Student: How can a binder cover exposed hydrophobic side chains while also suiting the charged and polar groups around them? That is the problem on this largely helical face of the DRBM domain of Ehrlichia chaffeensis Ribonuclease 3.

The target sequence: DAKTILQELVQGKRLPAPAYHTIDKSGPDHNPTFTVEVRIPSYQAIQATGHNKKLAEQKAASLMLNQIHN

The starting minibinder, of 88 residues: QEKYSKEEITEIIAARLVEDLAKDVDDPDWSEEDIIELIAFSASVLPKEVKEKVLEKLEEAIESGKYSDKINEVFKSARDIFKKEINQ

Folding the sequences together gives this model.
Amino acid sequence: DAKTILQELVQGKRLPAPAYHTIDKSGPDHNPTFTVEVRIPSYQAIQATGHNKKLAEQKAASLMLNQIHN
Amino acid sequence: QEKYSKEEITEIIAARLVEDLAKDVDDPDWSEEDIIELIAFSASVLPKEVKEKVLEKLEEAIESGKYSDKINEVFKSARDIFKKEINQ
Repeated sequence: DAKTILQELVQGKRLPAPAYHTIDKSGPDHNPTFTVEVRIPSYQAIQATGHNKKLAEQKAASLMLNQIHN
Repeated sequence: QEKYSKEEITEIIAARLVEDLAKDVDDPDWSEEDIIELIAFSASVLPKEVKEKVLEKLEEAIESGKYSDKINEVFKSARDIFKKEINQ
């Protein structure tokens, strides 16, 4: 998954492990939207949303992979 | 100093994405709906060369005969999603 890939790439660059934070939970109780932020030193912080934390984290990691690739 | 070239990063992302997708299909913490949503999101946001490599590896995995029917169905859905994103 993207979080695992991100962890490996960050370790190869000798950076600290990515830090994930849930920064918001909104929407109706039966269909919530979680917003998660991923931070890695030297990279722009990235936010993503999903209907559960796991999905939001994976989306955030995917966006960060795009940033690291570039 | 840069440990990985851009080509190496492309390969790492694509190979692990496909390998981990097989694991996610069998993971009871993942619903198929969430797996497909993540696949679609990844296809929409990953760089073009990464998407192309993912597509190549998905086709190889499907043809390999190594995976269950359940996993291959997800691989085929992912293949179709990535093809659509590449061709747009």

Tutor: Both shape and charge need attention. All structures and binding effects here come from computation, not from experiment. Each trial is compared with the incumbent, the best design so far, and residues belong to the binder unless we call them the target's.

Student: Glu2, in a loop, forms a salt bridge with target Lys13. What does Glu2Asn do?

Tutor: The modelled interaction is about the same, so the incumbent stays. Asn2 only grazes target Gly12 and Lys13, suggesting that the bridge is worth little.

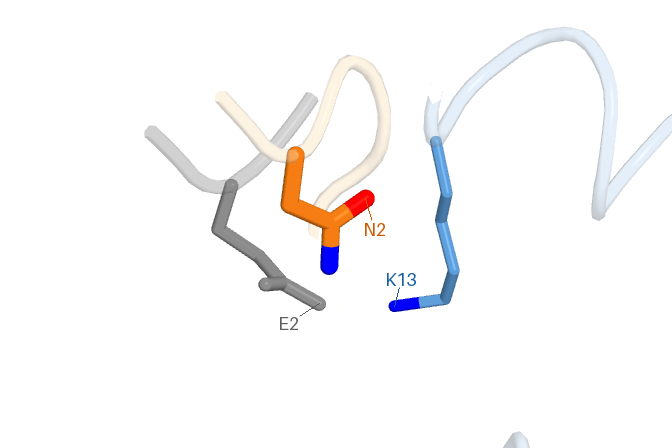
Glu2Asn beside target Lys13, with the old side chain gray, the new one orange and target residues blue. The close-ups each come from a single predicted structure, whose polar contacts are dashed; the text counts only contacts that most of the models share.

Student: Val45, in helix 2, rests against target Ser62 and Leu63. What about Val45Glu?

Tutor: A predicted loss. Glu45 keeps contact with target Leu63 and adds a backbone hydrogen bond to target Asn66, but Ser42 loses its hydrogen bond to target Ser62. A carboxylate probably sits poorly against leucine.

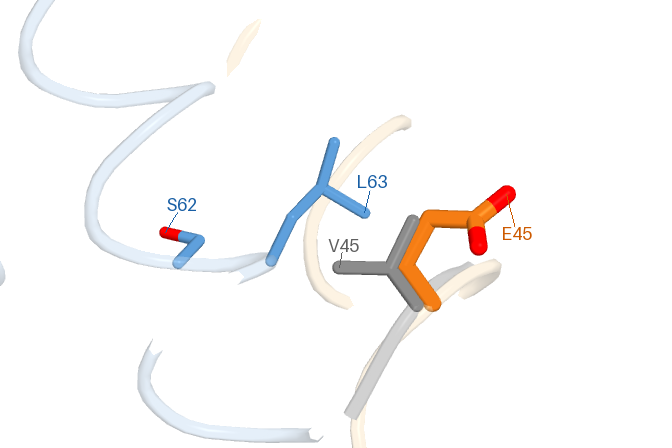
Val45Glu with target Ser62 and Leu63.

Student: Glu49, in helix 3, lies against target His69. Does reversing its charge with Glu49Lys matter?

Tutor: The prediction hardly moves. Lys49 finds no lasting partner, so that contact seems dispensable.

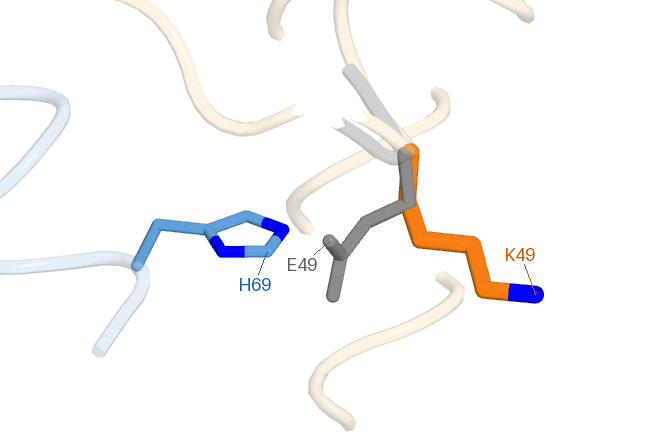
Glu49Lys near target His69.

Student: Loop residue Tyr4 touches target Leu9; Leu38, in helix 2, meets target Leu55, Gln58 and Lys59; Val45 covers target Ser62 and Leu63. How does Tyr4Leu/Leu38Gln/Val45Tyr fare?

Tutor: The modelled interaction gets much weaker, and the binder cannot be placed reliably. Lost hydrophobic packing or crowding could be responsible, but no single change can be blamed.

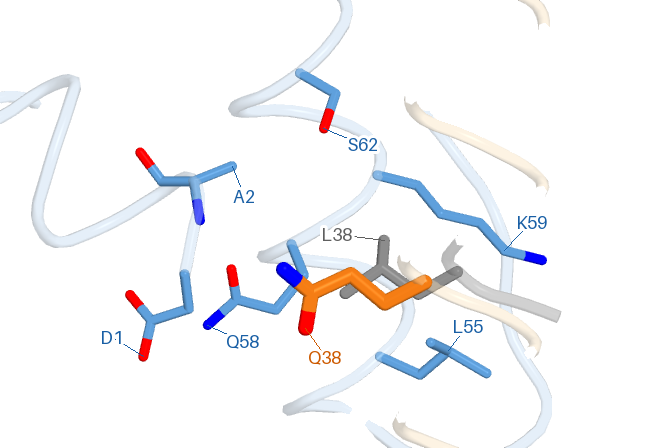
Leu38Gln among target residues including Leu55, Gln58 and Lys59.

Student: Trp30, in a loop, leans on target Lys54 and Gln58. And Trp30Phe?

Tutor: Predicted binding weakens. No dependable bound arrangement emerges, so it is only a guess that the smaller ring covers those long side chains less well.

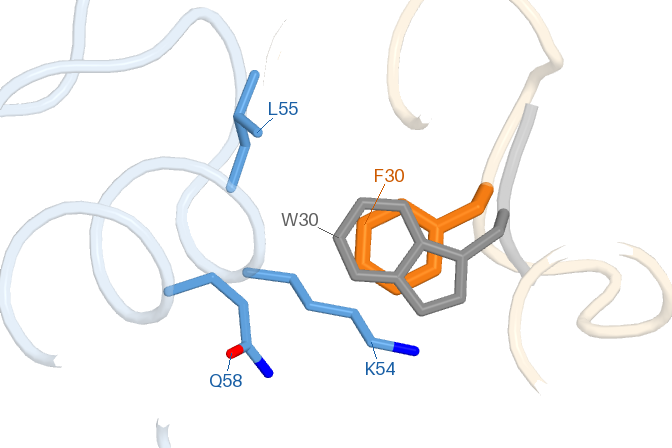
Trp30Phe with target Lys54, Leu55 and Gln58.

Student: Back at Glu2 and its bridge to target Lys13, what does Glu2His give?

Tutor: An essentially unchanged prediction. His2 holds no stable contact, again implying that the bridge is optional.

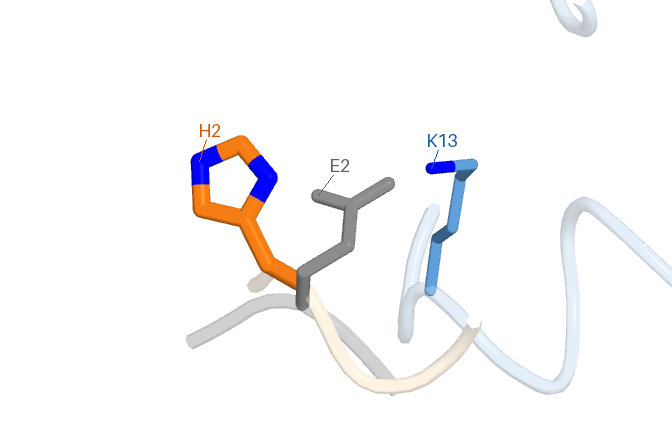
Glu2His beside target Lys13.

Student: Loop residue Lys3 touches target Gly12, Asp34 in helix 2 hydrogen-bonds to target His51 and Asn52, and Lys53 in helix 3 has no regular target partner. What about Lys3Asn/Asp34Glu/Lys53Arg?

Tutor: A large predicted gain, and all three changes enter the incumbent. Glu34 forms a salt bridge with target Lys54 and lies against target Leu55. Asn3 brushes target Lys13 and Arg53 stays unengaged, while Glu37 lets go of target Leu55, and Leu38 of target Lys59. Glutamate's longer reach is a plausible explanation, though this trial does not isolate it.

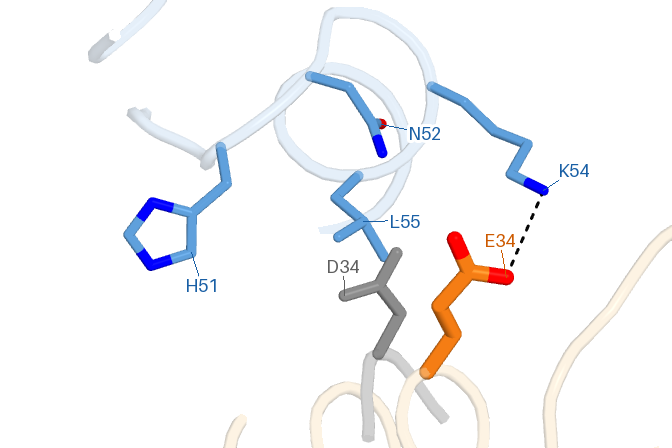
Asp34Glu with target His51, Asn52, Lys54 and Leu55.

Student: Asp24, in helix 1, sits near the like charge of target Asp1. What happens with Asp24Lys?

Tutor: The modelled interaction gets weaker. Lys24 scarcely reaches target Asp1, and the hydrogen bond from Ser42 to target Ser62 disappears. No salt bridge replaces the apparent repulsion, but the local contacts do not explain the loss.

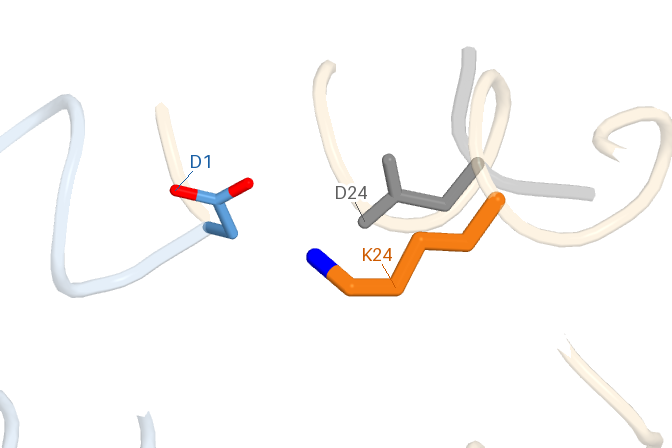
Asp24Lys near target Asp1.

Student: Glu2 now pairs with target Arg14. Ile9, in helix 1, contacts target Leu9 and His69, and Val50, in helix 3, meets that histidine too. What of Glu2Ile/Ile9Arg/Val50Lys?

Tutor: The predicted loss is large. Ile2 disengages; Arg9 keeps only target His69, to which Lys50 hydrogen-bonds. Tyr4 leaves target Leu9 and Gly12, and Lys6 leaves target His69. The added positive charges may disrupt a hydrophobic cluster, although the changes cannot be separated.

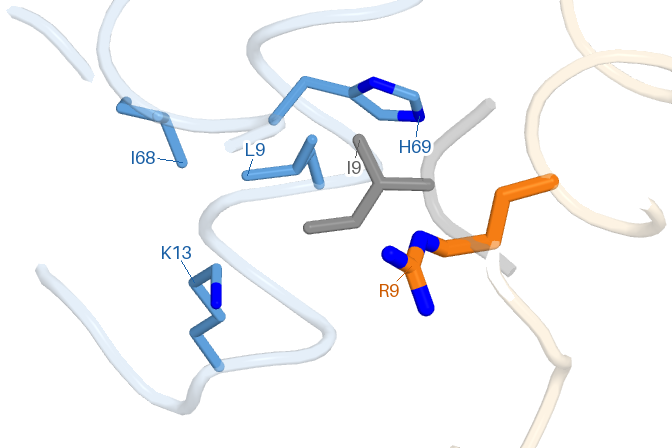
Ile9Arg with target Leu9, Lys13, Ile68 and His69.

Student: And Val50Ala alone, trimming the side chain that meets target His69?

Tutor: That brings a predicted loss. Alanine seems too short to hold the contact. Ile13 also parts from target Leu9, and Ser42 loses its bond to target Ser62, so valine may help seat the wider interface.

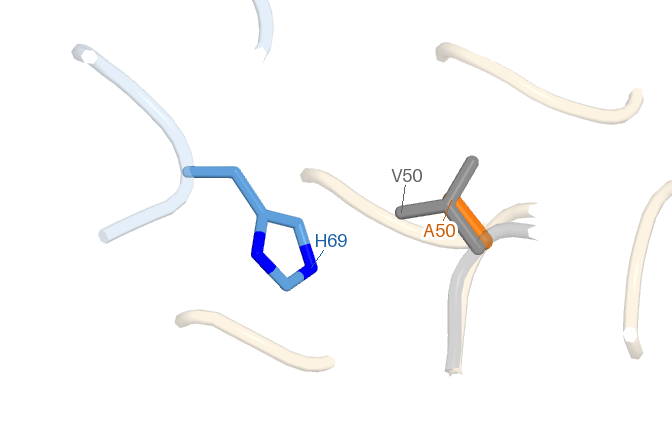
Val50Ala beside target His69.

Student: Ser42, in helix 2, hydrogen-bonds to target Ser62 in the incumbent. What does Ser42Asn do?

Tutor: The modelled interaction gets stronger, and Asn42 is carried forward. It keeps the hydrogen bond, while Leu17 gains contact with target Ile5. Perhaps the longer amide lets the helices settle more comfortably.

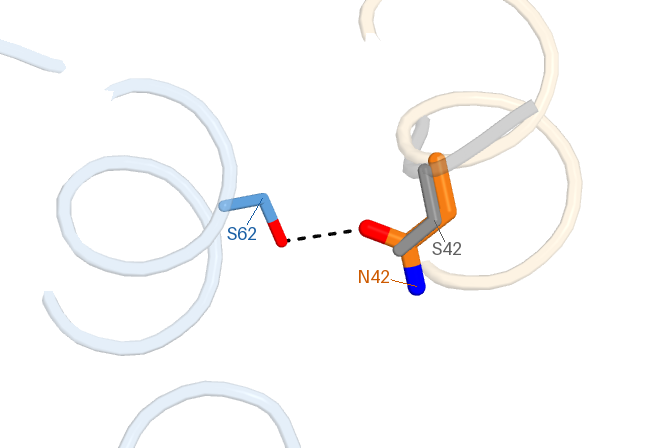
Ser42Asn with target Ser62.

Student: Its neighbour Phe41 spans target Lys59, Ser62 and Leu63. How about Phe41Ile?

Tutor: Predicted binding falls sharply. Ile41 retains only target Lys59. Glu37 loses its packing and salt bridge with that lysine, and Glu34 leaves target Leu55, though Val45 gains a backbone hydrogen bond to target Asn66. The broad ring apparently supplies coverage that a branched hydrophobe cannot.

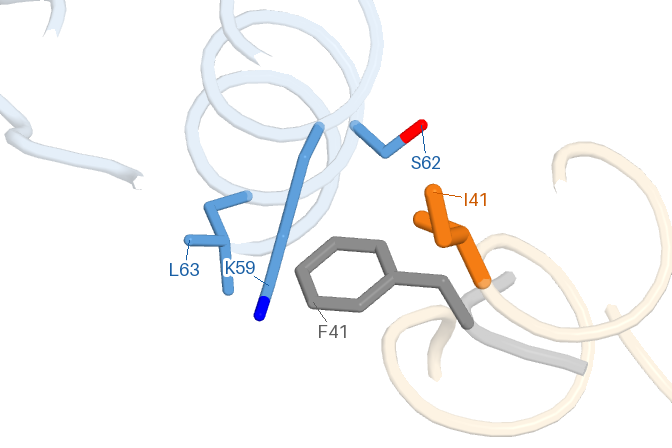
Phe41Ile with target Lys59, Ser62 and Leu63.

Student: Arg16, in helix 1, lies against target Ile5 and forms a salt bridge with target Glu8. What follows from Arg16Gly?

Tutor: A predicted gain, making this the incumbent. Gly16 only skims target Ile5, the bridge is gone, and Val45 loses contact with target Ser62. The contacts leave this improvement unexplained.

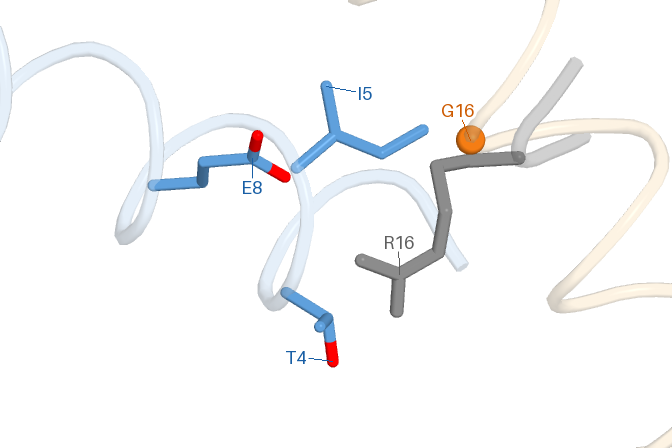
Arg16Gly with target Thr4, Ile5 and Glu8.

Student: Glu2 now just grazes target Lys13. What does Glu2Asn do in this setting?

Tutor: The prediction stays level, and Glu2 remains. Asn2 lightly brushes target Gly12, Lys13 and Arg14, and Glu49 regains target His69, all apparently minor contacts.

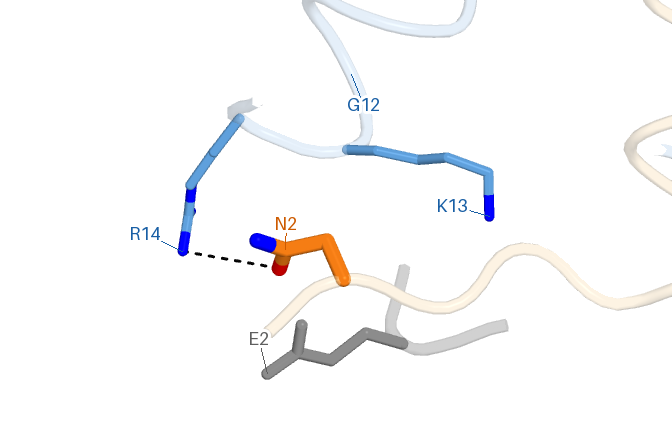
Glu2Asn near target Gly12, Lys13 and Arg14.

Student: Glu34 at this stage rests on target Leu55, without its earlier salt bridge. What about Glu34Lys?

Tutor: The modelled interaction becomes far weaker. Lys34 still meets target Leu55, but Asp29 loses its backbone hydrogen bond to target Lys54, Trp30 leaves target Gln58, and Tyr4 leaves target Lys13. Extra packing by Ile9, Ile13 and Val45 does not compensate. Repulsion from target Lys54 is a likely cause.

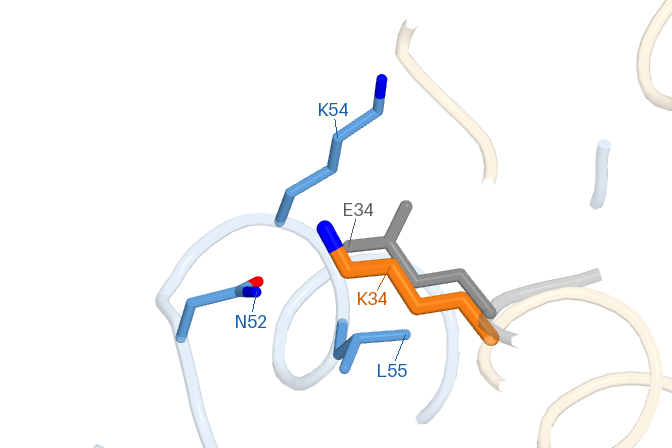
Glu34Lys with target Asn52, Lys54 and Leu55.

Student: And Glu34Pro, at that same contact with target Leu55?

Tutor: A predicted loss, though milder than with lysine. Pro34 makes no lasting contact, and Asp29 and Trp30 release the target, while Ile9 and Glu49 gain contacts. Proline lacks glutamate's reach and charge, and may also shift the nearby loop.

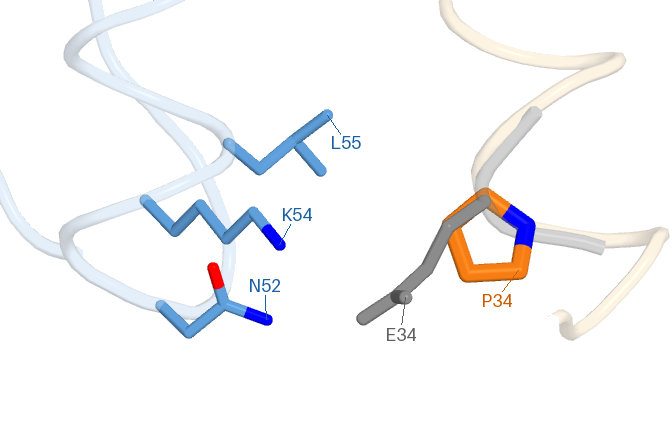
Glu34Pro with target Asn52, Lys54 and Leu55.

Student: Glu2 grazes target Lys13, Leu17 in helix 1 touches target Ile5, and loop residue Asp29 has its backbone bond to target Lys54. How does Glu2Asn/Leu17Met/Asp29Glu compare?

Tutor: Predicted binding is much the same, so the incumbent stands. Met17 reaches target Ala2 as well as target Ile5. Glu29 preserves the backbone bond, which probably depends little on the side chain.

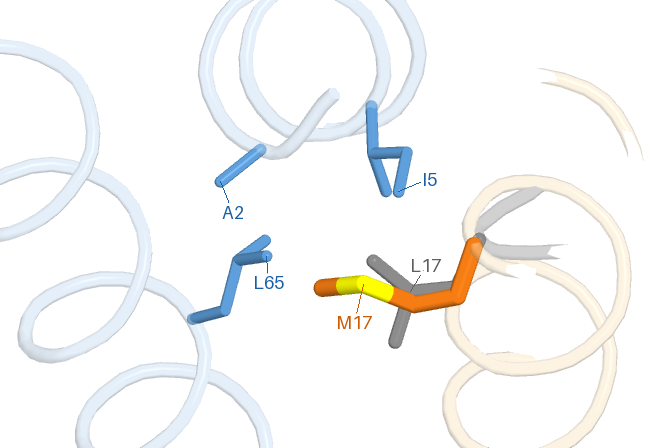
Leu17Met with target Ala2, Ile5 and Leu65.

Student: Which design is best overall?

Tutor: The one carrying Lys3Asn/Arg16Gly/Asp34Glu/Ser42Asn/Lys53Arg, a large predicted gain over the start, with a confidently modelled interface.

Its sequence: QENYSKEEITEIIAAGLVEDLAKDVDDPDWSEEEIIELIAFNASVLPKEVKERVLEKLEEAIESGKYSDKINEVFKSARDIFKKEINQ

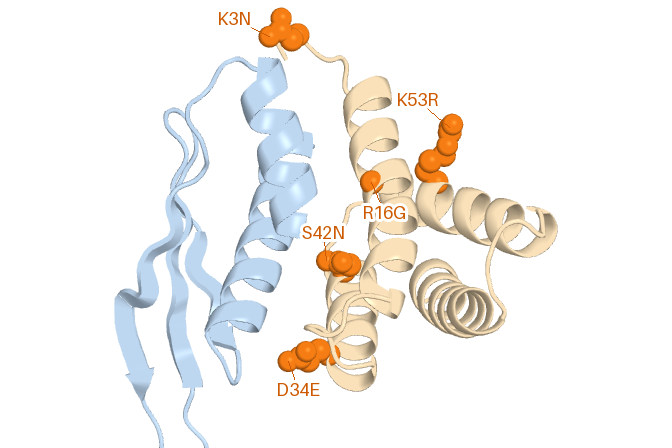
The final complex, with the target pale blue, the binder pale orange and side chains that differ from the start as orange spheres.

Student: So what does this target want from a binder?

Tutor: The predictions favor broad aromatic rings and compact hydrophobes: Phe41 across target Lys59, Ser62 and Leu63, Trp30 against target Lys54 and Gln58, Val45 on target Leu63, and Val50 on target His69. Tyr4, Ile9, Ile12, Ile13, Leu17 and Leu38 extend the packing, though none is tested alone.

Among polar groups, they favor asparagine at 42, hydrogen-bonded to target Ser62, and glutamate at 34, near target Lys54 and Leu55. Glycine is preferred to arginine at 16 for unclear reasons, while positions 2 and 49 look tolerant.

They disfavor shrinking residues 30, 41 or 50, glutamate at 45, lysine or proline at 34, and lysine at 24. In these models, preserving the packed surface counts for more than keeping every salt bridge.